The target is a carrier domain-containing protein from an unclassified *Azospirillum*, and the sequence used may be just one domain of it. Carrier domains typically hold their cargo on a cofactor attached to a conserved serine. No measured binding data enter this post: every structure and every effect in it is a computed prediction.

Target sequence: MAVIRQVEAAIRTALFDPDILVDEQTTAADVDGWDSLSHVRIILEIEKRLGISIDGSEASYVKTVGELVDLIGRILSRSGKVIQR

The starting binder is a small helical protein of 93 residues.

Starting binder sequence: HNKKNKEKKEELLKIVEQIIEVLKEIIKEVSDEKLKEKFKNLLNLFEPFRDKVKKDEDMDASLEAIIEALRKIGPDQHKLLFLLLEFFRILQQ

A model of the two together, with the target as the first chain:
């Protein structure tokens, strides 16, 4: 499954909203319920689903879902995993 | 054995102290009074939470209040978000 679809699934899980759709330009402001609590939950859910650790300092530079996807891709590449964007 | 609980308690107290200090910094820097009040409210929730952790008291109600307050704060304070990630990672242990 492409990384952006896994991020979308994590957002849906963390916000309890199966209808959320995201694209690379989506920001937290575009998504109802994306606040400080759900931000933490989204990151933790991504970590669980993908078996990775996301450093909070790395995450601080992302402003869009696309940037989050790029960060995740870099982390997966460092672990030797095959990436499908 | 209480060794693992002591280590978790010490880690949690360290993170909570850092959260409290970052909140004090945010409150000084933010000029929007409505946003400042949200951070003041959050600070006033973390201080009694810290006390409950120190005393090994039931912190469930205090944690619920923190959780509700976090839902009112956007995810743009990067230092705070970093510490919140660590805070919740410890609680899930």
């Amino acid at each position: 499954m492409a990384v952006i679809r896994q991020v979308e699934a994590a957002i849906r899980t963390a916000l309890f909203d199966p209808d959320i759709l995201v694209d690379e330009q989506t920001t937290a402001a575009d998504v109802d319920g994306w606040d400080s609590l759900s931000h933490v939950r989204i990151i933790l859910e991504i970590e669980k689903r993908l078996g990775i650790s996301i450093d909070g300092s790395e995450a601080s530079y992302v402003k869009t879902v696309g940037e989050l996807v790029d960060l995740i891709g870099r982390i997966l590449s460092r672990s030797g995993k095959v990436i499908q964007r | 054995h209480n060794k693992k609980n002591k280590e978790k308690k010490e880690e949690l107290l360290k993170i909570v102290e850092q959260i409290i200090e970052v909140l004090k910094e945010i409150i000084k820097e933010v000029s929007d009074e409505k946003l400042k009040e949200k951070f003041k409210n959050l600070l006033n929730l973390f201080e009694p939470f810290r006390d409950k952790v120190k005393k090994d008291e039931d912190m469930d109600a205090s944690l619920e209040a923190i959780i509700e307050a976090l839902r009112k704060i956007g995810p743009d304070q990067h230092k705070l978000l970093f510490l919140l990630l660590e805070f919740f990672r410890i609680l899930q242990q």

In the starting model, the binder met the target with its third helix, its fourth helix and the loop between them. On helix 3, I67 and L70 lay against the target's L37, while R71 reached both D35 and L37. In the loop, the backbones of I73 and G74 hydrogen-bonded to S36, and P75 nestled among A28, D35 and H39. Helix 4 supplied the longest stretch. H78 hydrogen-bonded to the backbone of S60, L81 covered S36 and H39, F82 sat over G56, L85 touched I43 and L44, and F88 covered L37 and V40. Near the end of the chain, R89 formed a salt bridge with E47, and its side chain also hydrogen-bonded to the backbone of I54.

Each variant below was built on the best design so far, called the baseline.

## Trial 1: R71->Y

R71->Y in the binder was predicted to weaken binding to the target, and by a large margin. In the baseline, this helix 3 arginine rested against the target's D35 and L37. The model of the variant was too uncertain to show where the tyrosine went, so there were no new contacts to compare. One possible reason is that a bulky aromatic ring fits poorly here. The baseline kept R71.

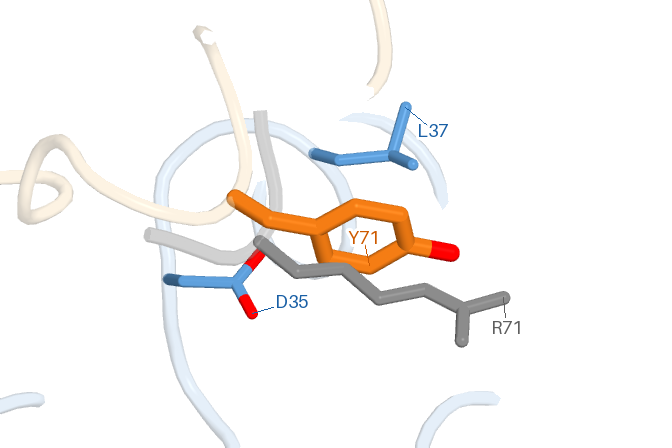
Close-up of R71->Y near the target's D35 and L37, with the old side chain in gray, the new one in orange and the target's residues in blue. Only one of the repeated predictions is pictured each time, with dashes for its possible hydrogen bonds; the discussion ignores those that don't recur across predictions.

## Trial 2: L70->Q

Given L70->Q, the binder would likely bind the target far worse. L70 sits on helix 3, next to R71, and its greasy side chain lay against the target's L37. Glutamine is similar in length but ends in a polar amide, which probably makes a poorer partner for a leucine. Again the model gave no reliable placement for the new side chain, so that remains an inference from chemistry alone. The swap was dropped.

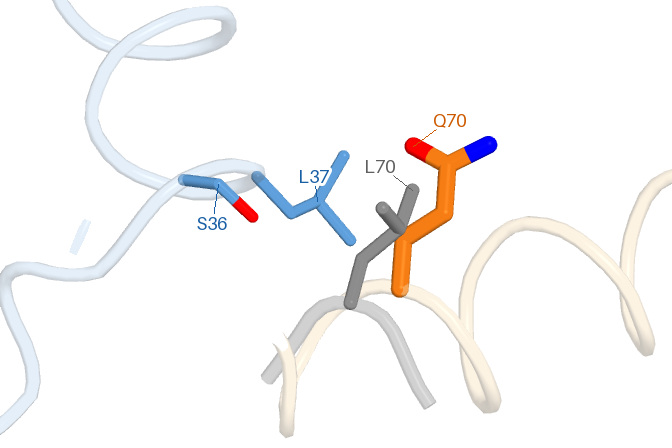
Close-up of L70->Q, with the target's S36 and L37 drawn.

## Trial 3: L85->I

For L85->I, the predicted direction of binding to the target was upward, by a clear step. This position faces the target from the middle of helix 4. The leucine had touched I43 and L44; the isoleucine touched V40, I43 and G56 instead. Nearby, the backbone of H78 gained a hydrogen bond to S60 and F82 reached S57, although I73 lost its side-chain contact with S36. The two side chains are equally greasy and differ only in shape, so the gain may come from a closer fit. I85 became part of the baseline.

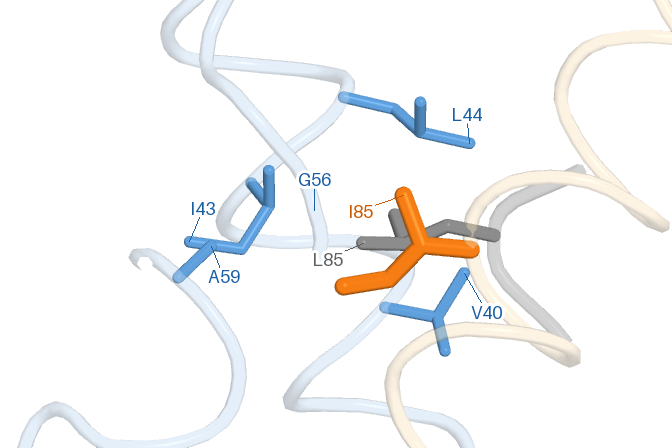
Close-up of L85->I, with the target's V40, I43, L44, G56 and A59 drawn.

## Trial 4: I73->E/L81->Q

Carrying I73->E/L81->Q, the binder was predicted to hold the target far less readily. I73, in the loop, had its backbone hydrogen-bonded to S36, while L81, on helix 4, covered S36, H39 and S60. The variant's model was not reliable enough to show what either new side chain did. Both swaps put a polar or charged group where a greasy one had been, which probably hurt, but the pair cannot be split into separate effects. Neither was kept.

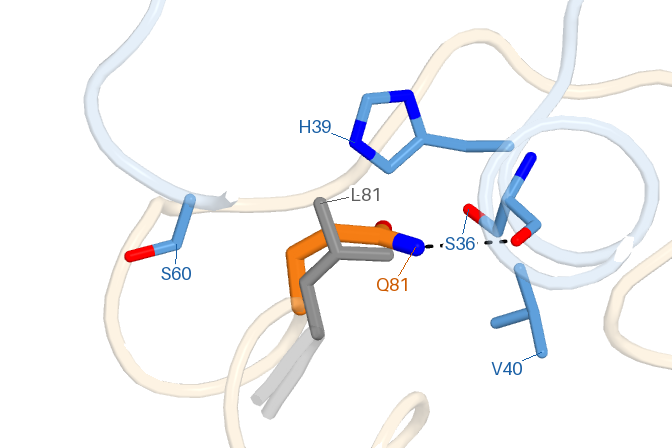
Close-up of L81->Q, one of the two swaps, with the target's S36, H39, V40 and S60 drawn.

## Trial 5: I73->L

I73->L was expected to weaken binding, though not drastically. This was a far gentler change at the same loop position, trading one greasy side chain for another of equal size. The backbone hydrogen bonds to the target's S36 all survived, and no other contact changed. The contacts therefore don't explain the loss. The baseline kept I73.

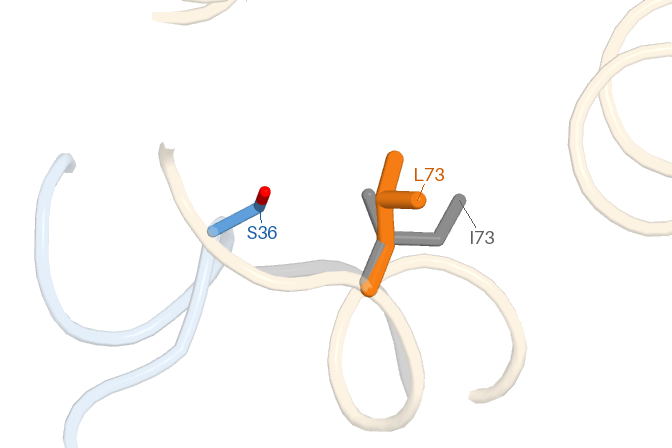
Close-up of I73->L, with the target's S36 drawn.

## Trial 6: R50->K

R50->K in the binder was predicted to leave binding to the target about as it was. R50 lies on helix 2, away from the interface, and neither the arginine nor the lysine had a steady contact with the target. Both carry a positive charge, so little was likely to change. The one difference was that I85 no longer touched I43, with no visible cost. With nothing gained, the baseline stayed the same.

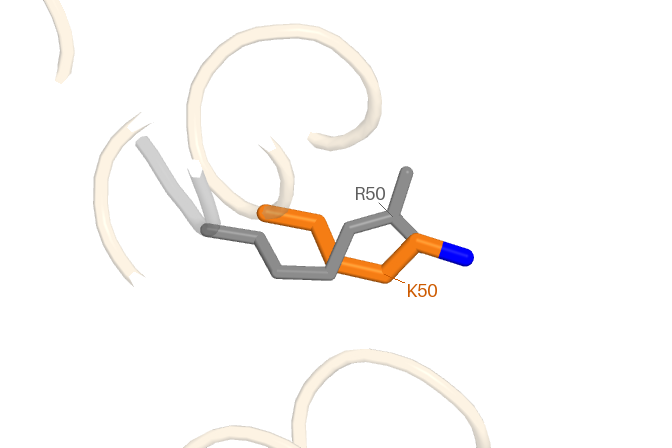
Close-up of R50->K, where no target residue is close enough to be drawn.

## Trial 7: F82->L/E86->M

With F82->L/E86->M, the binder would likely bind the target worse. Both positions are on helix 4. The phenylalanine had rested on the target's G56 and S57, and the leucine rested on the same two residues. E86 had only brushed G56, and methionine made no steady contact at all. I85 also lost its touch on I43. These are small differences, and they don't say which swap was responsible. Both were set aside.

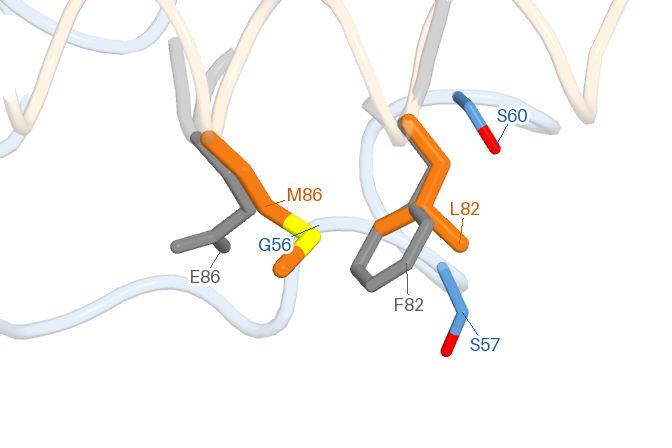
Close-up of F82->L/E86->M, with the target's G56, S57 and S60 drawn.

## Trial 8: R89->E

For R89->E, the predicted direction of binding to the target was downward, and steeply so. R89, near the end of helix 4, had a salt bridge with the target's E47, a side-chain hydrogen bond to the backbone of I54 and contact with L44. Glutamate kept only the contact with L44. Its negative charge now sat close to that of E47, and this repulsion is the likeliest reason for the drop. L81 also lost its contact with S36. The arginine stayed.

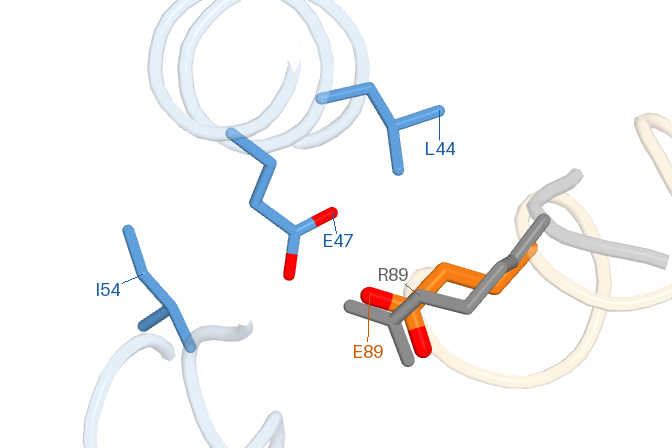
Close-up of R89->E, with the target's L44, E47 and I54 drawn.

## Trial 9: L70->Q, on the newer baseline

Tested again, now alongside I85, L70->Q left the binder predicted to take hold of the target far less readily. This time the model did place the glutamine. It still lay against L37, and its backbone gained a hydrogen bond to S36, while G74 lost its own. With contact to L37 preserved, the likelier problem is polarity: an amide gains little from sitting against a greasy side chain. L70 remained in the baseline.

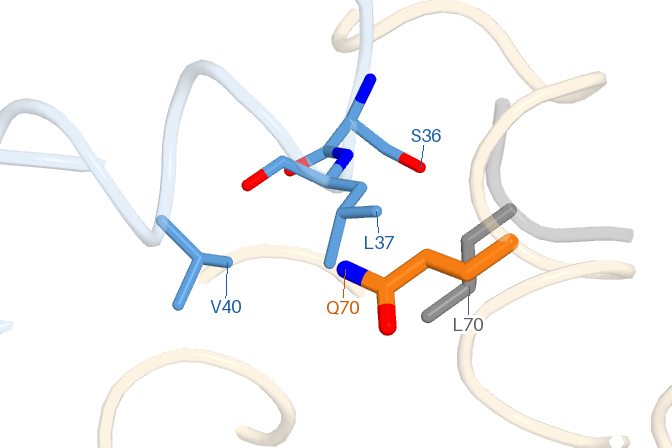
Close-up of L70->Q on the newer baseline, with the target's S36, L37 and V40 drawn.

## Trial 10: R89->G/Q92->V

R89->G/Q92->V was expected to weaken binding severely. Glycine has no side chain, so the salt bridge with E47 and the hydrogen bond to the backbone of I54 both vanished, leaving only a faint touch on L44. Q92, one turn further along helix 4, had grazed L44, and valine made no steady contact. The lost charge pairing probably mattered, though the two swaps were not tested apart. Neither was carried forward.

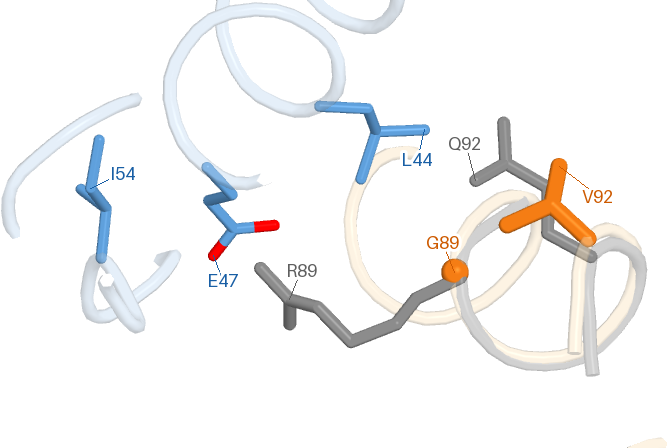
Close-up of R89->G/Q92->V, with the target's L44, E47 and I54 drawn.

## Trial 11: I73->Y

I73->Y in the binder was predicted to weaken binding to the target by a wide margin. As with leucine at this loop position, the backbone hydrogen bonds to S36 were all still present, and no contact was listed as lost. The contacts don't account for the result. Tyrosine is much larger than isoleucine, so crowding in the loop is one possibility, but the model doesn't show it directly. I73 stayed.

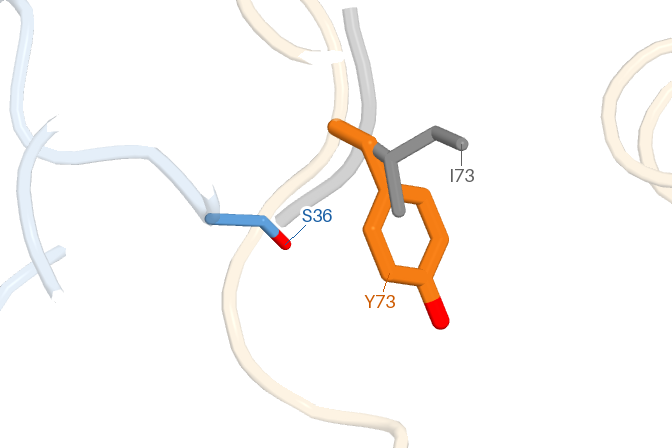
Close-up of I73->Y, with the target's S36 drawn.

## Trial 12: L70->I

If given L70->I, the binder would likely bind the target far worse. On paper the swap looks mild, since both side chains are greasy and the same size. The isoleucine even kept the contact with the target's L37 and added one with S36. Nothing in the contacts explains so large a drop; they show only that touching more residues did not help here. The baseline kept its leucine.

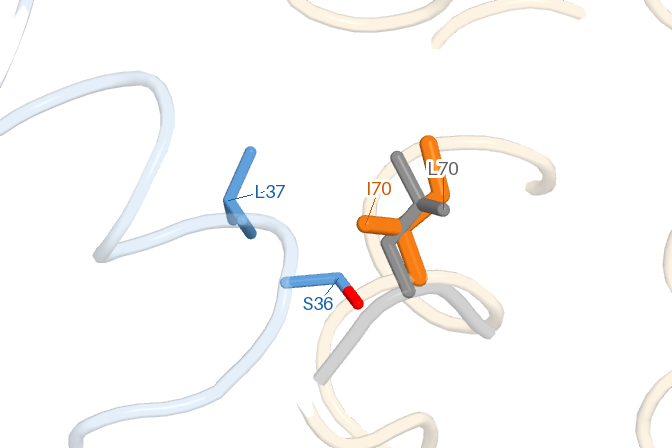
Close-up of L70->I, with the target's S36 and L37 drawn.

## Trial 13: V30->T/R71->S

For V30->T/R71->S, the predicted direction of binding to the target was upward, again by a clear step. V30 lies in a loop away from the target, and neither valine nor threonine made a steady contact. On helix 3, R71 had rested against L37, whereas the much shorter serine only grazed D35 and L37. So the prediction improved even as contact shrank. A small side chain may simply sit more easily here, but the swaps came together and the credit can't be assigned. Both T30 and S71 joined the baseline.

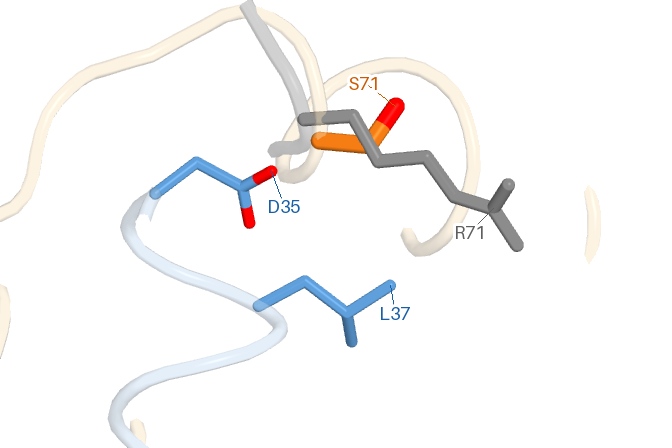
Close-up of R71->S, one of the two swaps, with the target's D35 and L37 drawn.

## Trial 14: L81->H

Carrying L81->H, the binder was predicted to grip the target far less readily. The histidine gained a hydrogen bond to S36 and still lay against S36 and H39, but it lost S60. The surroundings shifted too: S71, I73 and H78 picked up contacts with L37, S36 and S60, while P75 lost H39, H78 lost Y61 and I85 lost G56. A polar ring is probably a poor replacement for a greasy side chain here, even with a new hydrogen bond. L81 was retained.

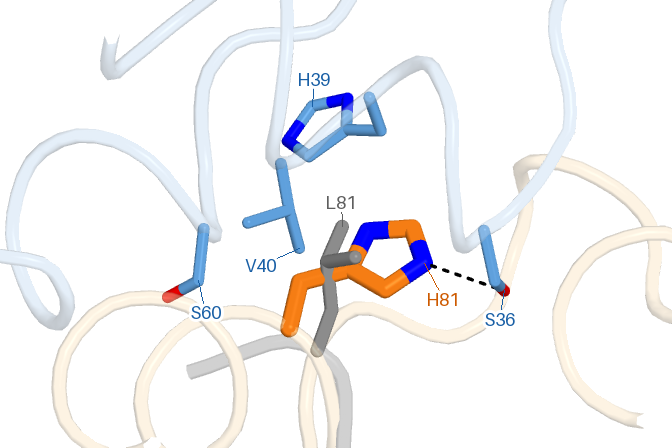
Close-up of L81->H, with the target's S36, H39, V40 and S60 drawn.

## Trial 15: F82->A

F82->A was expected to improve binding, by a plain margin. The phenylalanine had covered the target's G56 and S57. Alanine, a fraction of its size, only skimmed G56, S57 and S60, while neighboring H78 gained contact with S60. These target residues are small, and a large aromatic ring may have offered little against them. The swap was kept, making A82 part of the baseline.

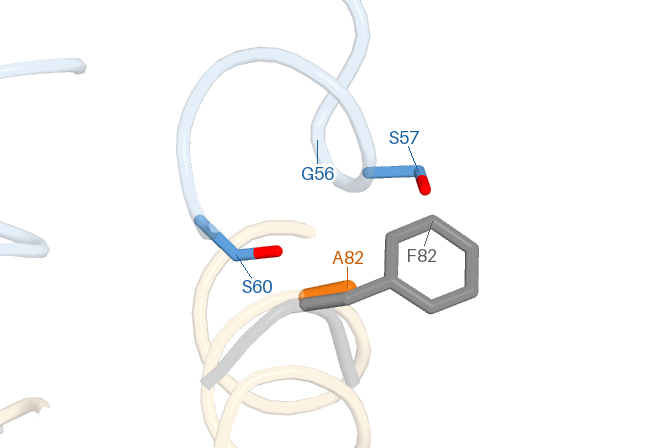
Close-up of F82->A, with the target's G56, S57 and S60 drawn.

## Trial 16: F88->L

F88->L in the binder was predicted to weaken binding to the target, though not severely. F88, on helix 4, spanned the target's L37 and V40. Leucine is also greasy but smaller, and it touched only V40. S71 gained a contact with L37, which did not make up the difference. The likely reason is reduced greasy coverage. The phenylalanine stayed.

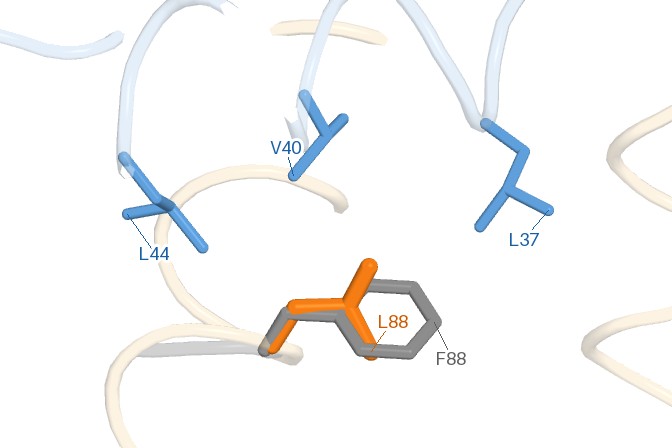
Close-up of F88->L, with the target's L37, V40 and L44 drawn.

## Trial 17: R89->M/Q92->I

With R89->M/Q92->I, the binder would likely bind the target far worse. Methionine rested against L44 but gave up the salt bridge with E47 and the hydrogen bond to the backbone of I54. Isoleucine at 92 grazed L44 just as glutamine had. Elsewhere, I85 reached A59, and E86 hydrogen-bonded to the backbone of G56 but came close to the like charge of D55. H78 lost S60 and F88 lost L37. Losing a charge partner for E47 is the plainest explanation, though the swaps were not separated. Both were rejected.

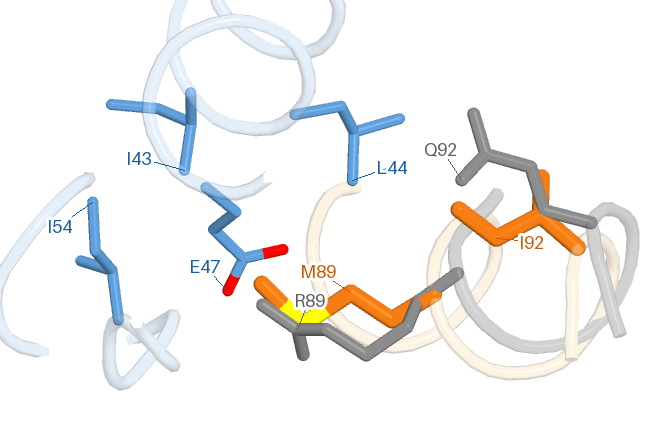
Close-up of R89->M/Q92->I, with the target's I43, L44, E47 and I54 drawn.

## Trial 18: L81->F

For L81->F, the predicted direction of binding to the target was downward, and sharply. The phenylalanine touched H39, V40, A59 and S60, more residues than leucine had, but it lost S36. A82 gained contact with G56, while the backbone of H78 lost its hydrogen bond to S60. The larger ring may have been too big for the space leucine filled. L81 stayed, and the baseline was unchanged.

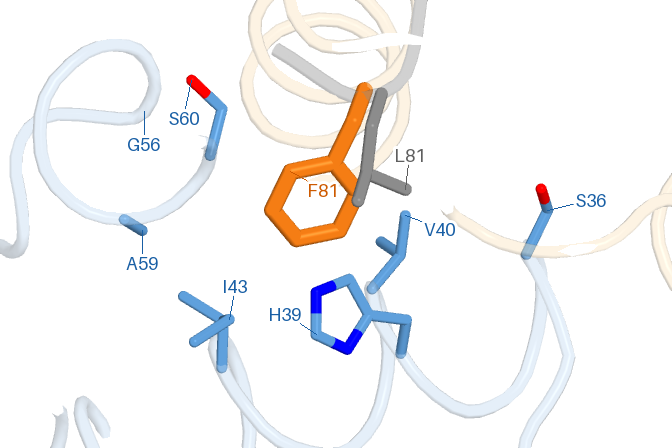
Close-up of L81->F, with the target's S36, H39, V40, I43, G56, A59 and S60 drawn.

## The final design

The best design overall was the baseline left by trial 15. It carries L85->I, V30->T/R71->S and F82->A, and it was predicted to bind far better than the starting design, with an interface modelled confidently.

Final binder sequence: HNKKNKEKKEELLKIVEQIIEVLKEIIKETSDEKLKEKFKNLLNLFEPFRDKVKKDEDMDASLEAIIEALSKIGPDQHKLLALLIEFFRILQQ

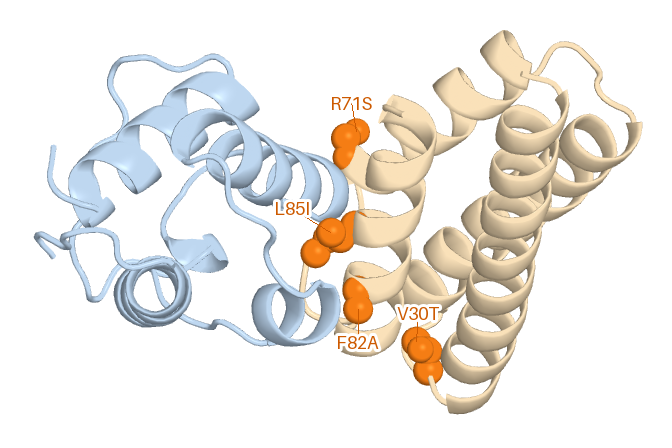
The whole final complex, with the target in pale blue, the binder in pale orange and the side chains that differ from the start as orange spheres.

## What this target wants from a binder

The predictions favor a greasy core flanked by a few well-placed polar contacts. At position 70, facing the target's L37, they favor leucine specifically: glutamine and even isoleucine were predicted to cost a great deal. At 81, over S36, H39 and S60, they again favor leucine. Histidine and phenylalanine each fared far worse, as did glutamine when paired with a change at 73. Position 88 favors phenylalanine, which spans L37 and V40, and 85 favors isoleucine over leucine.

Position 89 calls for a positive charge to pair with E47. Glutamate there was predicted to do great harm, and glycine and methionine also came with large losses, though each arrived with a second swap. In the loop, isoleucine at 73 was preferred to leucine and tyrosine, for reasons the contacts don't reveal, while its backbone and that of G74 hold S36.

Bulk was not always welcome. Alanine at 82 was favored over phenylalanine beside G56 and S57. Serine at 71 came with an improvement, shared with V30->T, whereas tyrosine there was predicted to be very costly. I67, P75 and H78 were never varied, but they keep contact with the target in the final model and look worth preserving. The things to avoid, on these predictions, are polar side chains against L37, negative charge near E47, and the assumption that more contacts mean a better binder.